The target is a Roadblock/LAMTOR2 domain-containing protein from Candidatus Thorarchaeota.

Target sequence: MDATIDNEWRMLYANNPKIQAFAVLKDGEVIWVTENFHGLVDSASDLAEATTSMREKIEINSVAYKRVASSPETLIATADNNQGHLLMALVEGSIWVVAWATHDSIPELTVLDLSKTAVQLIHRL

Starting nanobody, numbered sequentially along the chain: QVQLQESGGGLVQAGGSLRLSCAASGSDDPIIRSGWYRQAPGKQRELVAAITSGGTTKYANSVKGRFTISRDNAANTVYLQMNSLKPEDTAVYYCNVRLLLPSGRVDKYWGQGTQVTVSS

Here is the predicted structure of the unmutated complex.
Amino acid sequence: MDATIDNEWRMLYANNPKIQAFAVLKDGEVIWVTENFHGLVDSASDLAEATTSMREKIEINSVAYKRVASSPETLIATADNNQGHLLMALVEGSIWVVAWATHDSIPELTVLDLSKTAVQLIHRL
Amino acid sequence: QVQLQESGGGLVQAGGSLRLSCAASGSDDPIIRSGWYRQAPGKQRELVAAITSGGTTKYANSVKGRFTISRDNAANTVYLQMNSLKPEDTAVYYCNVRLLLPSGRVDKYWGQGTQVTVSS
Repeated sequence: MDATIDNEWRMLYANNPKIQAFAVLKDGEVIWVTENFHGLVDSASDLAEATTSMREKIEINSVAYKRVASSPETLIATADNNQGHLLMALVEGSIWVVAWATHDSIPELTVLDLSKTAVQLIHRL
Repeated sequence: QVQLQESGGGLVQAGGSLRLSCAASGSDDPIIRSGWYRQAPGKQRELVAAITSGGTTKYANSVKGRFTISRDNAANTVYLQMNSLKPEDTAVYYCNVRLLLPSGRVDKYWGQGTQVTVSS
């Protein structure tokens, strides 16, 4: 499991280095996280709730992200003051991948890269 | 190998206090979240309190204002101070820790549990 996730993360970063942090949620809990993103553990339940609600704001490490777009399989939220983008993509069921990308990324394109990673993880977690 | 040693449980009269301790040993990996859960007979295990490495706390509504979670980073120990105890607090209390492994995996470990019994 963790070698599989690490390999997909490394490939995602190699393809899009503006994505700088990554995590996997399952059943509203963080099961895998890059060291630079471990603060996500504090927000995991709020993130899981955001996938099923019209929640407008998500807070991680005292940074507020405003929801910009969402679908049943994706979520994009953006922080003010060039503090980046929070991106989520559905793997399957209750399993989501979560990423953070730099403010100069294009979140609508970046979430597609994350979605490709999510597809590669189907039935592998 | 992570080992969790719980202590501080016992029998106490309603209105009394207990302090639970959970000492973690056997790993150099950082603990990113610690918590206390409880399970009464015939009930599901429920979260009582949690604290993260950044100091953020969370409490079950039934214990807010009465219980306080804290940690001693130097001793790798988490505490639960339980005041104004009620018979409904009777349960086995379990320590839980979450470690971040170098691989990125988040592992969960449970203590063996300590009995808290509150008499009326």

All structures and binding effects here are computed, not measured.

## Step 1: CDR3

With p.Ser103Gly + p.Lys108Leu, the modelled interface deteriorates sharply, and the nanobody cannot be placed reliably. In the starting design, the first baseline, binder Ser103 hydrogen-bonds to target Asp2 and binder Lys108 forms a salt bridge with target Glu29. Neither replacement offers a polar side chain to these acids, a plausible cause.

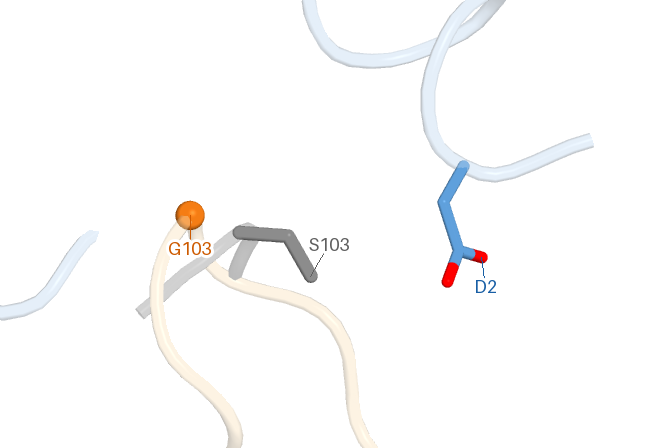
Close-up of p.Ser103Gly near target Asp2, with the old side chain gray, the new one orange and target residues blue. Only one of the repeated predictions is pictured each time, with dashes for its possible hydrogen bonds; only those that persist from model to model count as bonds in the text.

## Step 2: CDR1 and CDR3

The combination p.Ile32His + p.Arg33Leu + p.Gly104Pro is predicted to be very harmful, leaving no dependable binding geometry. Baseline Ile32 rests against target His38 and Val41, and binder Arg33 also meets Val41. Binder Gly104 pairs backbone to backbone with target Val33. Proline lacks an amide hydrogen and restricts the chain, so it may disrupt that pairing.

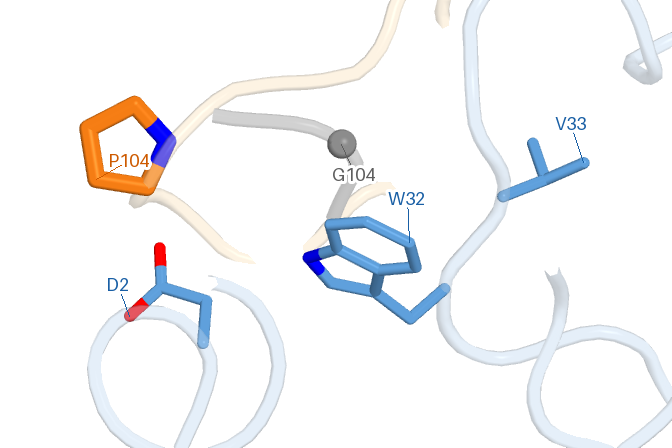
The p.Gly104Pro variant laid onto the earlier pose, beside target Asp2, Trp32 and Val33.

## Step 3: Neighbours in CDR3

The modelled interface deteriorates under p.Ser103Gly + p.Gly104Asn. Binder Asn104 keeps the backbone bond to target Val33 and adds contact with Trp32 and Val33. Binder Gly103 still bonds to the target's Trp32 backbone but loses Asp2, suggesting that the serine hydroxyl is worth more than the added contact.

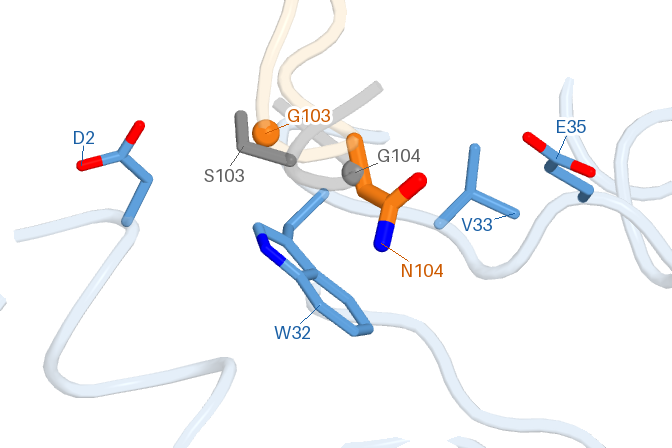
Close-up of p.Gly104Asn and p.Ser103Gly with target Asp2, Trp32, Val33 and Glu35.

## Step 4: CDR2 and CDR3

Together, p.Thr56His + p.Arg105Ile are predicted to be harmful, and the pose becomes uncertain. Baseline Thr56 only grazes target Asp42, whereas binder Arg105 lies against target Met1 and Asp2 and forms a salt bridge with the latter. Isoleucine cannot pair with an acid, making it the likelier culprit.

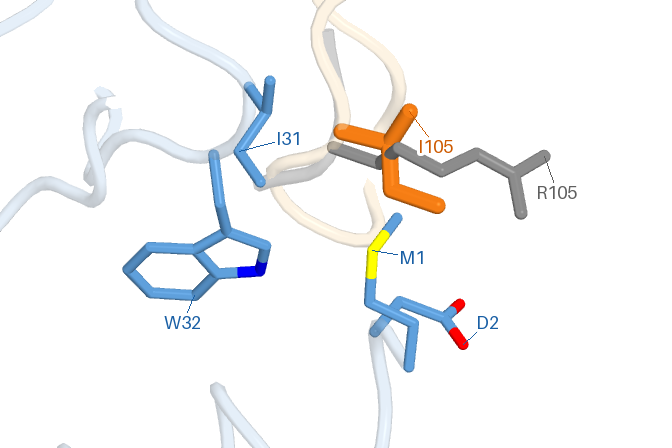
Close-up of p.Arg105Ile with target Met1, Asp2, Ile31 and Trp32.

## Step 5: All three loops

After p.Ile32Val + p.Ser53Gly + p.Gly104Phe, the modelled interface deteriorates severely, with no trustworthy placement. Valine shortens the binder side chain that meets target His38 and Val41, and glycine removes one that brushes His38. Phenylalanine adds bulk at the backbone pairing with target Val33. Their effects cannot be separated.

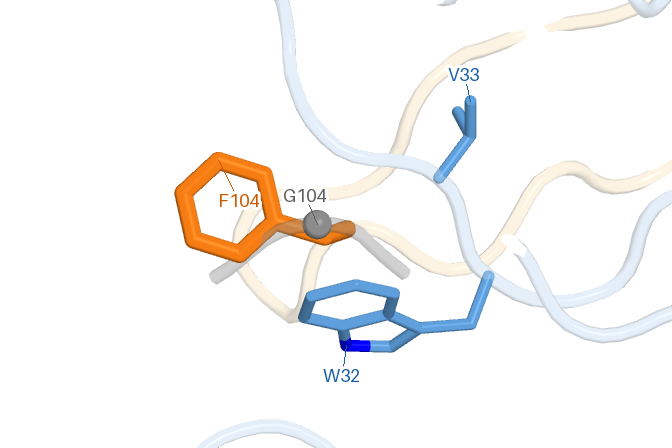
Close-up of p.Gly104Phe beside target Trp32 and Val33.

## Step 6: Threonine and two basic residues

The set p.Thr56Phe + p.Arg98Asn + p.Lys108Tyr is predicted to be very harmful, and no reliable complex emerges. Baseline Arg98 and Lys108 both form salt bridges with target Glu29, so removing them together may leave that acid without a partner. The new ring at binder position 56, near target Asp42, could also contribute.

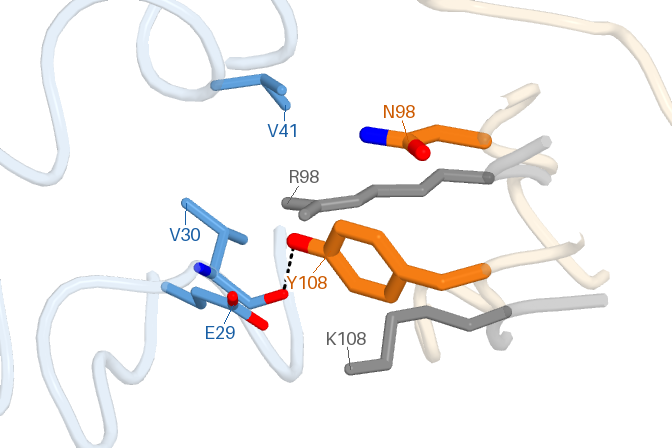
Close-up of p.Lys108Tyr and p.Arg98Asn with target Glu29, Val30 and Val41.

## Step 7: CDR2

With p.Ser53Asp + p.Thr57Lys, the modelled interface improves. Where binder Ser53 only brushed target His38, Asp53 hydrogen-bonds to it, and a carboxylate is a good acceptor for histidine. Binder position 57 makes no lasting contact before or after, so aspartate is the more apparent explanation, though it is not tested alone. Both substitutions enter the baseline.

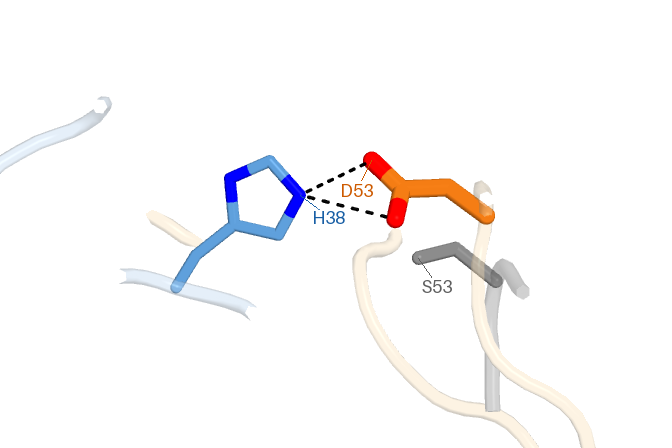
Close-up of p.Ser53Asp beside target His38.

## Step 8: Along CDR3

The substitutions p.Arg98Tyr + p.Leu100Gly + p.Val106Pro are predicted to be strongly harmful, leaving the pose unresolved. Baseline Val106 sits against target Val30 and Ile31 and pairs with the Ile31 backbone, a strand-like arrangement that proline probably disturbs. Glycine also removes the binder leucine that meets target Glu35. Binder Arg98 only skims target Val41 in this baseline.

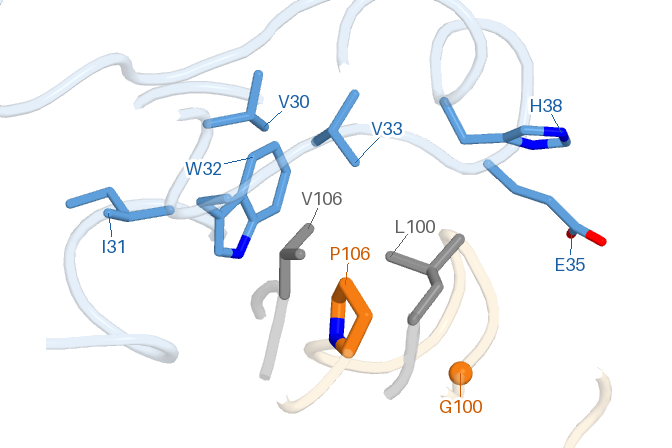
The p.Val106Pro and p.Leu100Gly variant laid onto the earlier pose, near target Val30 to Val33, Glu35 and His38.

## Step 9: CDR2 and CDR3

Under p.Thr52Ile + p.Leu100Ile + p.Arg105Tyr, the modelled interface deteriorates badly and the placement is unreliable. Tyrosine cannot reproduce the salt bridge from binder Arg105 to target Asp2. The isoleucines may add to the cost, removing binder Thr52's hydroxyl beside target Asp42 and reshaping the side chain against target Glu35.

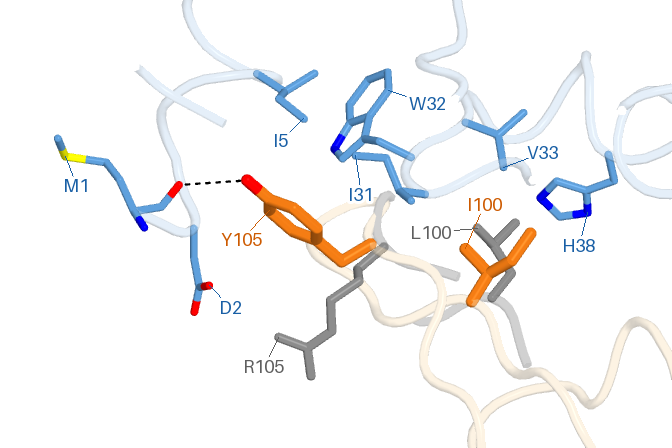
Close-up of p.Arg105Tyr and p.Leu100Ile with target residues including Met1, Asp2, Trp32 and His38.

## Step 10: Small side chains

Combining p.Thr56Ala + p.Gly104Ala + p.Arg105Ser is predicted to be very harmful, with no credible pose. Binder Thr56 has only marginal contact to lose, while alanine may constrain the loop at target Val33. Serine removes the binder's charge opposite target Asp2. Hydrophobic, aromatic and small polar replacements of Arg105 all accompany losses, pointing to that charge.

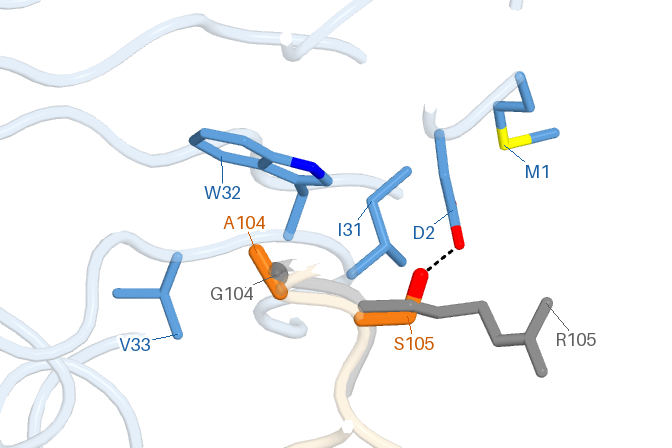
Close-up of p.Arg105Ser and p.Gly104Ala with target Met1, Asp2 and Ile31 to Val33.

## Step 11: CDR1 and CDR3

The modelled interface deteriorates steeply with p.Arg33Leu + p.Gly104Asp, and its geometry is uncertain. Baseline Arg33 contacts target Val41, and binder Gly104 bonds to the target's Val33 backbone. Removing a positive charge while adding a negative one may suit this acidic target surface poorly.

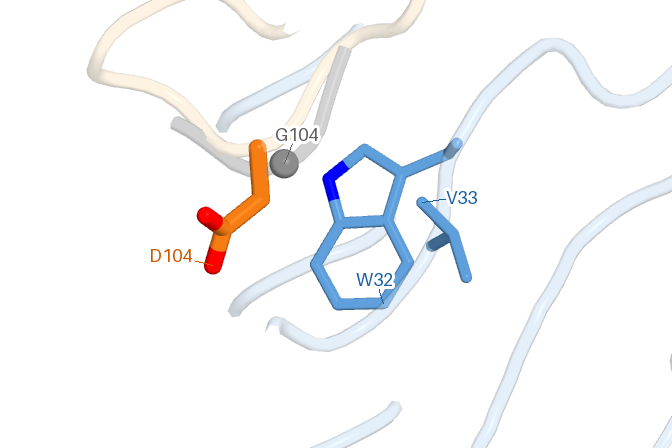
Close-up of p.Gly104Asp beside target Trp32 and Val33.

## Step 12: CDR1 and CDR2

The pair p.Asp28Thr + p.Gly54Ala is predicted to be helpful and joins the baseline. Neither binder position touches the target consistently, before or after, although binder Leu100 gains contact with target His38. Altered loop shape or reduced negative charge might be responsible, but the contacts do not establish a cause.

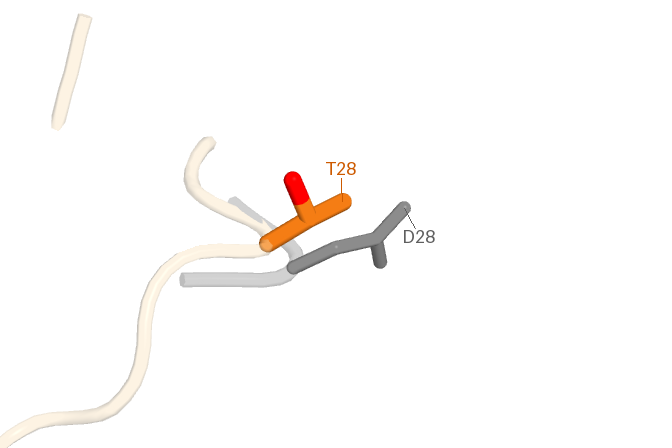
Close-up of p.Asp28Thr, with no target residue near enough to be drawn.

## Step 13: CDR1 and CDR3

With p.Arg33Asn + p.Ser103Asn + p.Val106Phe, the modelled interface deteriorates greatly and no pose is dependable. Baseline Arg33 now forms a salt bridge with target Asp42, which asparagine cannot supply. The longer binder Asn103 may misalign the hydrogen bond to target Asp2, and Phe106 may crowd target Val30 and Ile31.

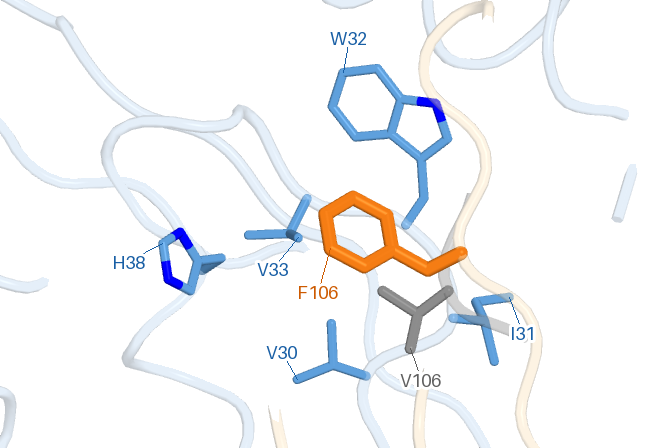
The p.Val106Phe variant laid onto the earlier pose, near target Val30 to Val33 and His38.

## Step 14: CDR2 and CDR3

Introducing p.Lys58His + p.Gly104Phe is predicted to be harmful. Baseline Lys58 forms a salt bridge with target Asp42 and hydrogen-bonds to its backbone. Histidine keeps contact and a hydrogen bond with Asp42, but loses both of those interactions, a likely cost.

Binder Phe104 retains its backbone pairing and spreads over target Trp32 to Glu35, while binder Arg98 gains contact with target Val41. A ring can therefore fit here, so bulk alone is unlikely to explain step 5.

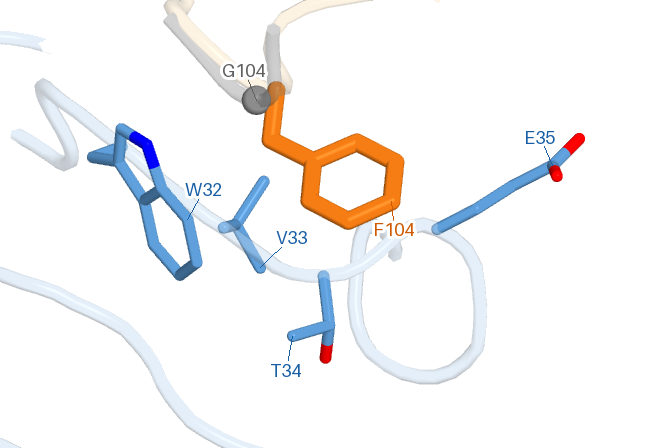
Close-up of p.Gly104Phe with target Trp32, Val33, Thr34 and Glu35.

## Step 15: Along CDR3

The modelled interface improves with p.Arg98Ile + p.Leu101Ala + p.Asp107Asn, and all three are carried forward. Baseline Arg98 only grazes target Glu29, and none of the new residues makes lasting contact. Elsewhere, binder Val106 gains contact with target Trp32 and Val33, and binder Arg33 settles against target Asp42. The benefit seems indirect, perhaps from a better-seated CDR3. Arg98 appears dispensable here, shifting suspicion in step 6 toward the other substitutions.

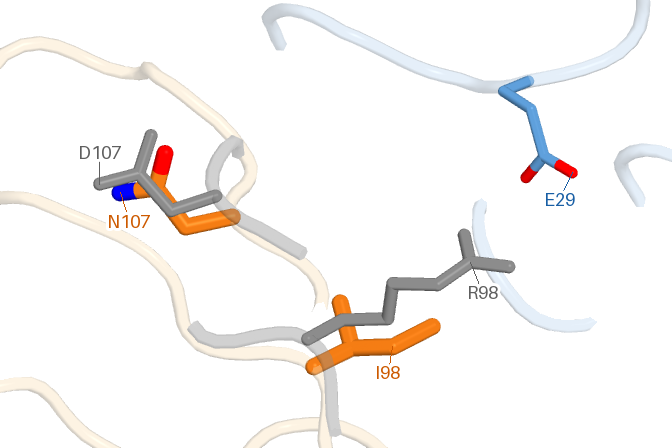
Close-up of p.Arg98Ile and p.Asp107Asn with target Glu29.

## Step 16: CDR2 and CDR3

The substitutions p.Asp53Glu + p.Leu100Tyr are predicted to be harmful. Binder Tyr100 adds hydrogen bonds to the target backbone at Val33 and Glu35. Binder Glu53 still bonds to target His38 but no longer nestles against it. Binder Arg33 and Lys58 both lose close contact with target Asp42, and Lys58 loses its backbone bond there. The larger side chains may shift the nanobody away from that helical site.

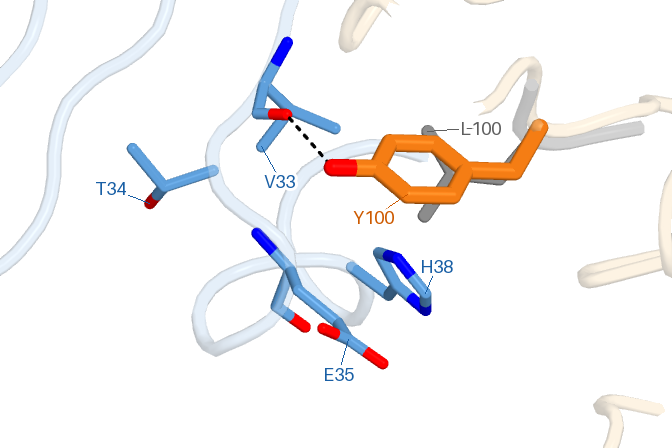
Close-up of p.Leu100Tyr with target Val33, Thr34, Glu35 and His38.

## The resulting design

The best design combines steps 7, 12 and 15. Its predicted interface is confident and far better than the starting one.

Final sequence: QVQLQESGGGLVQAGGSLRLSCAASGSTDPIIRSGWYRQAPGKQRELVAAITDAGTKKYANSVKGRFTISRDNAANTVYLQMNSLKPEDTAVYYCNVILLAPSGRVNKYWGQGTQVTVSS

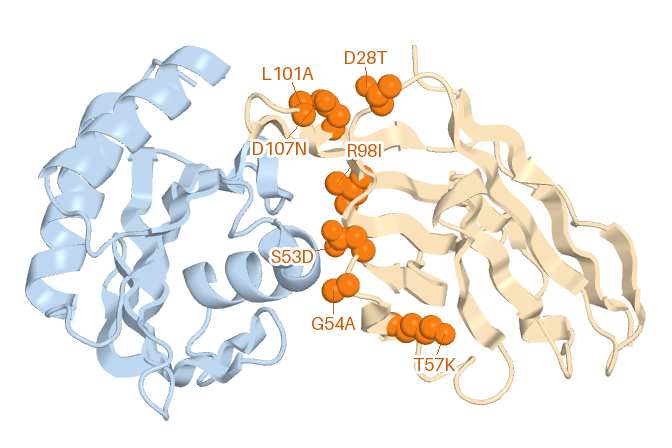
The final complex, with the target pale blue, the binder pale orange and side chains that differ from the start as orange spheres.

## What the predictions favor

Because substitutions come in groups, single-position preferences are inferences. Along the target's strand, the predictions favor CDR3 backbone pairing, from binder Gly104 to Val33 and from binder Val106 to Ile31. Glycine remains preferred at 104, and a compact hydrophobic side chain at 106.

The target's acids call for positive partners: binder Arg105 for Asp2, Lys108 for Glu29, and Arg33 and Lys58 for Asp42. Small hydroxyl side chains accompany them, with binder Ser103 at Asp2 and Thr52 at Asp42. Target His38 suits the short acceptor of binder Asp53, alongside hydrophobic Ile32 and Leu100, which also cover target Val41 and Glu35, respectively.

The predictions argue against neutralizing those salt bridges, putting proline in the paired backbone, or adding bulk at the expense of the Asp42 contacts. Positions with little direct contact offer the most room for change.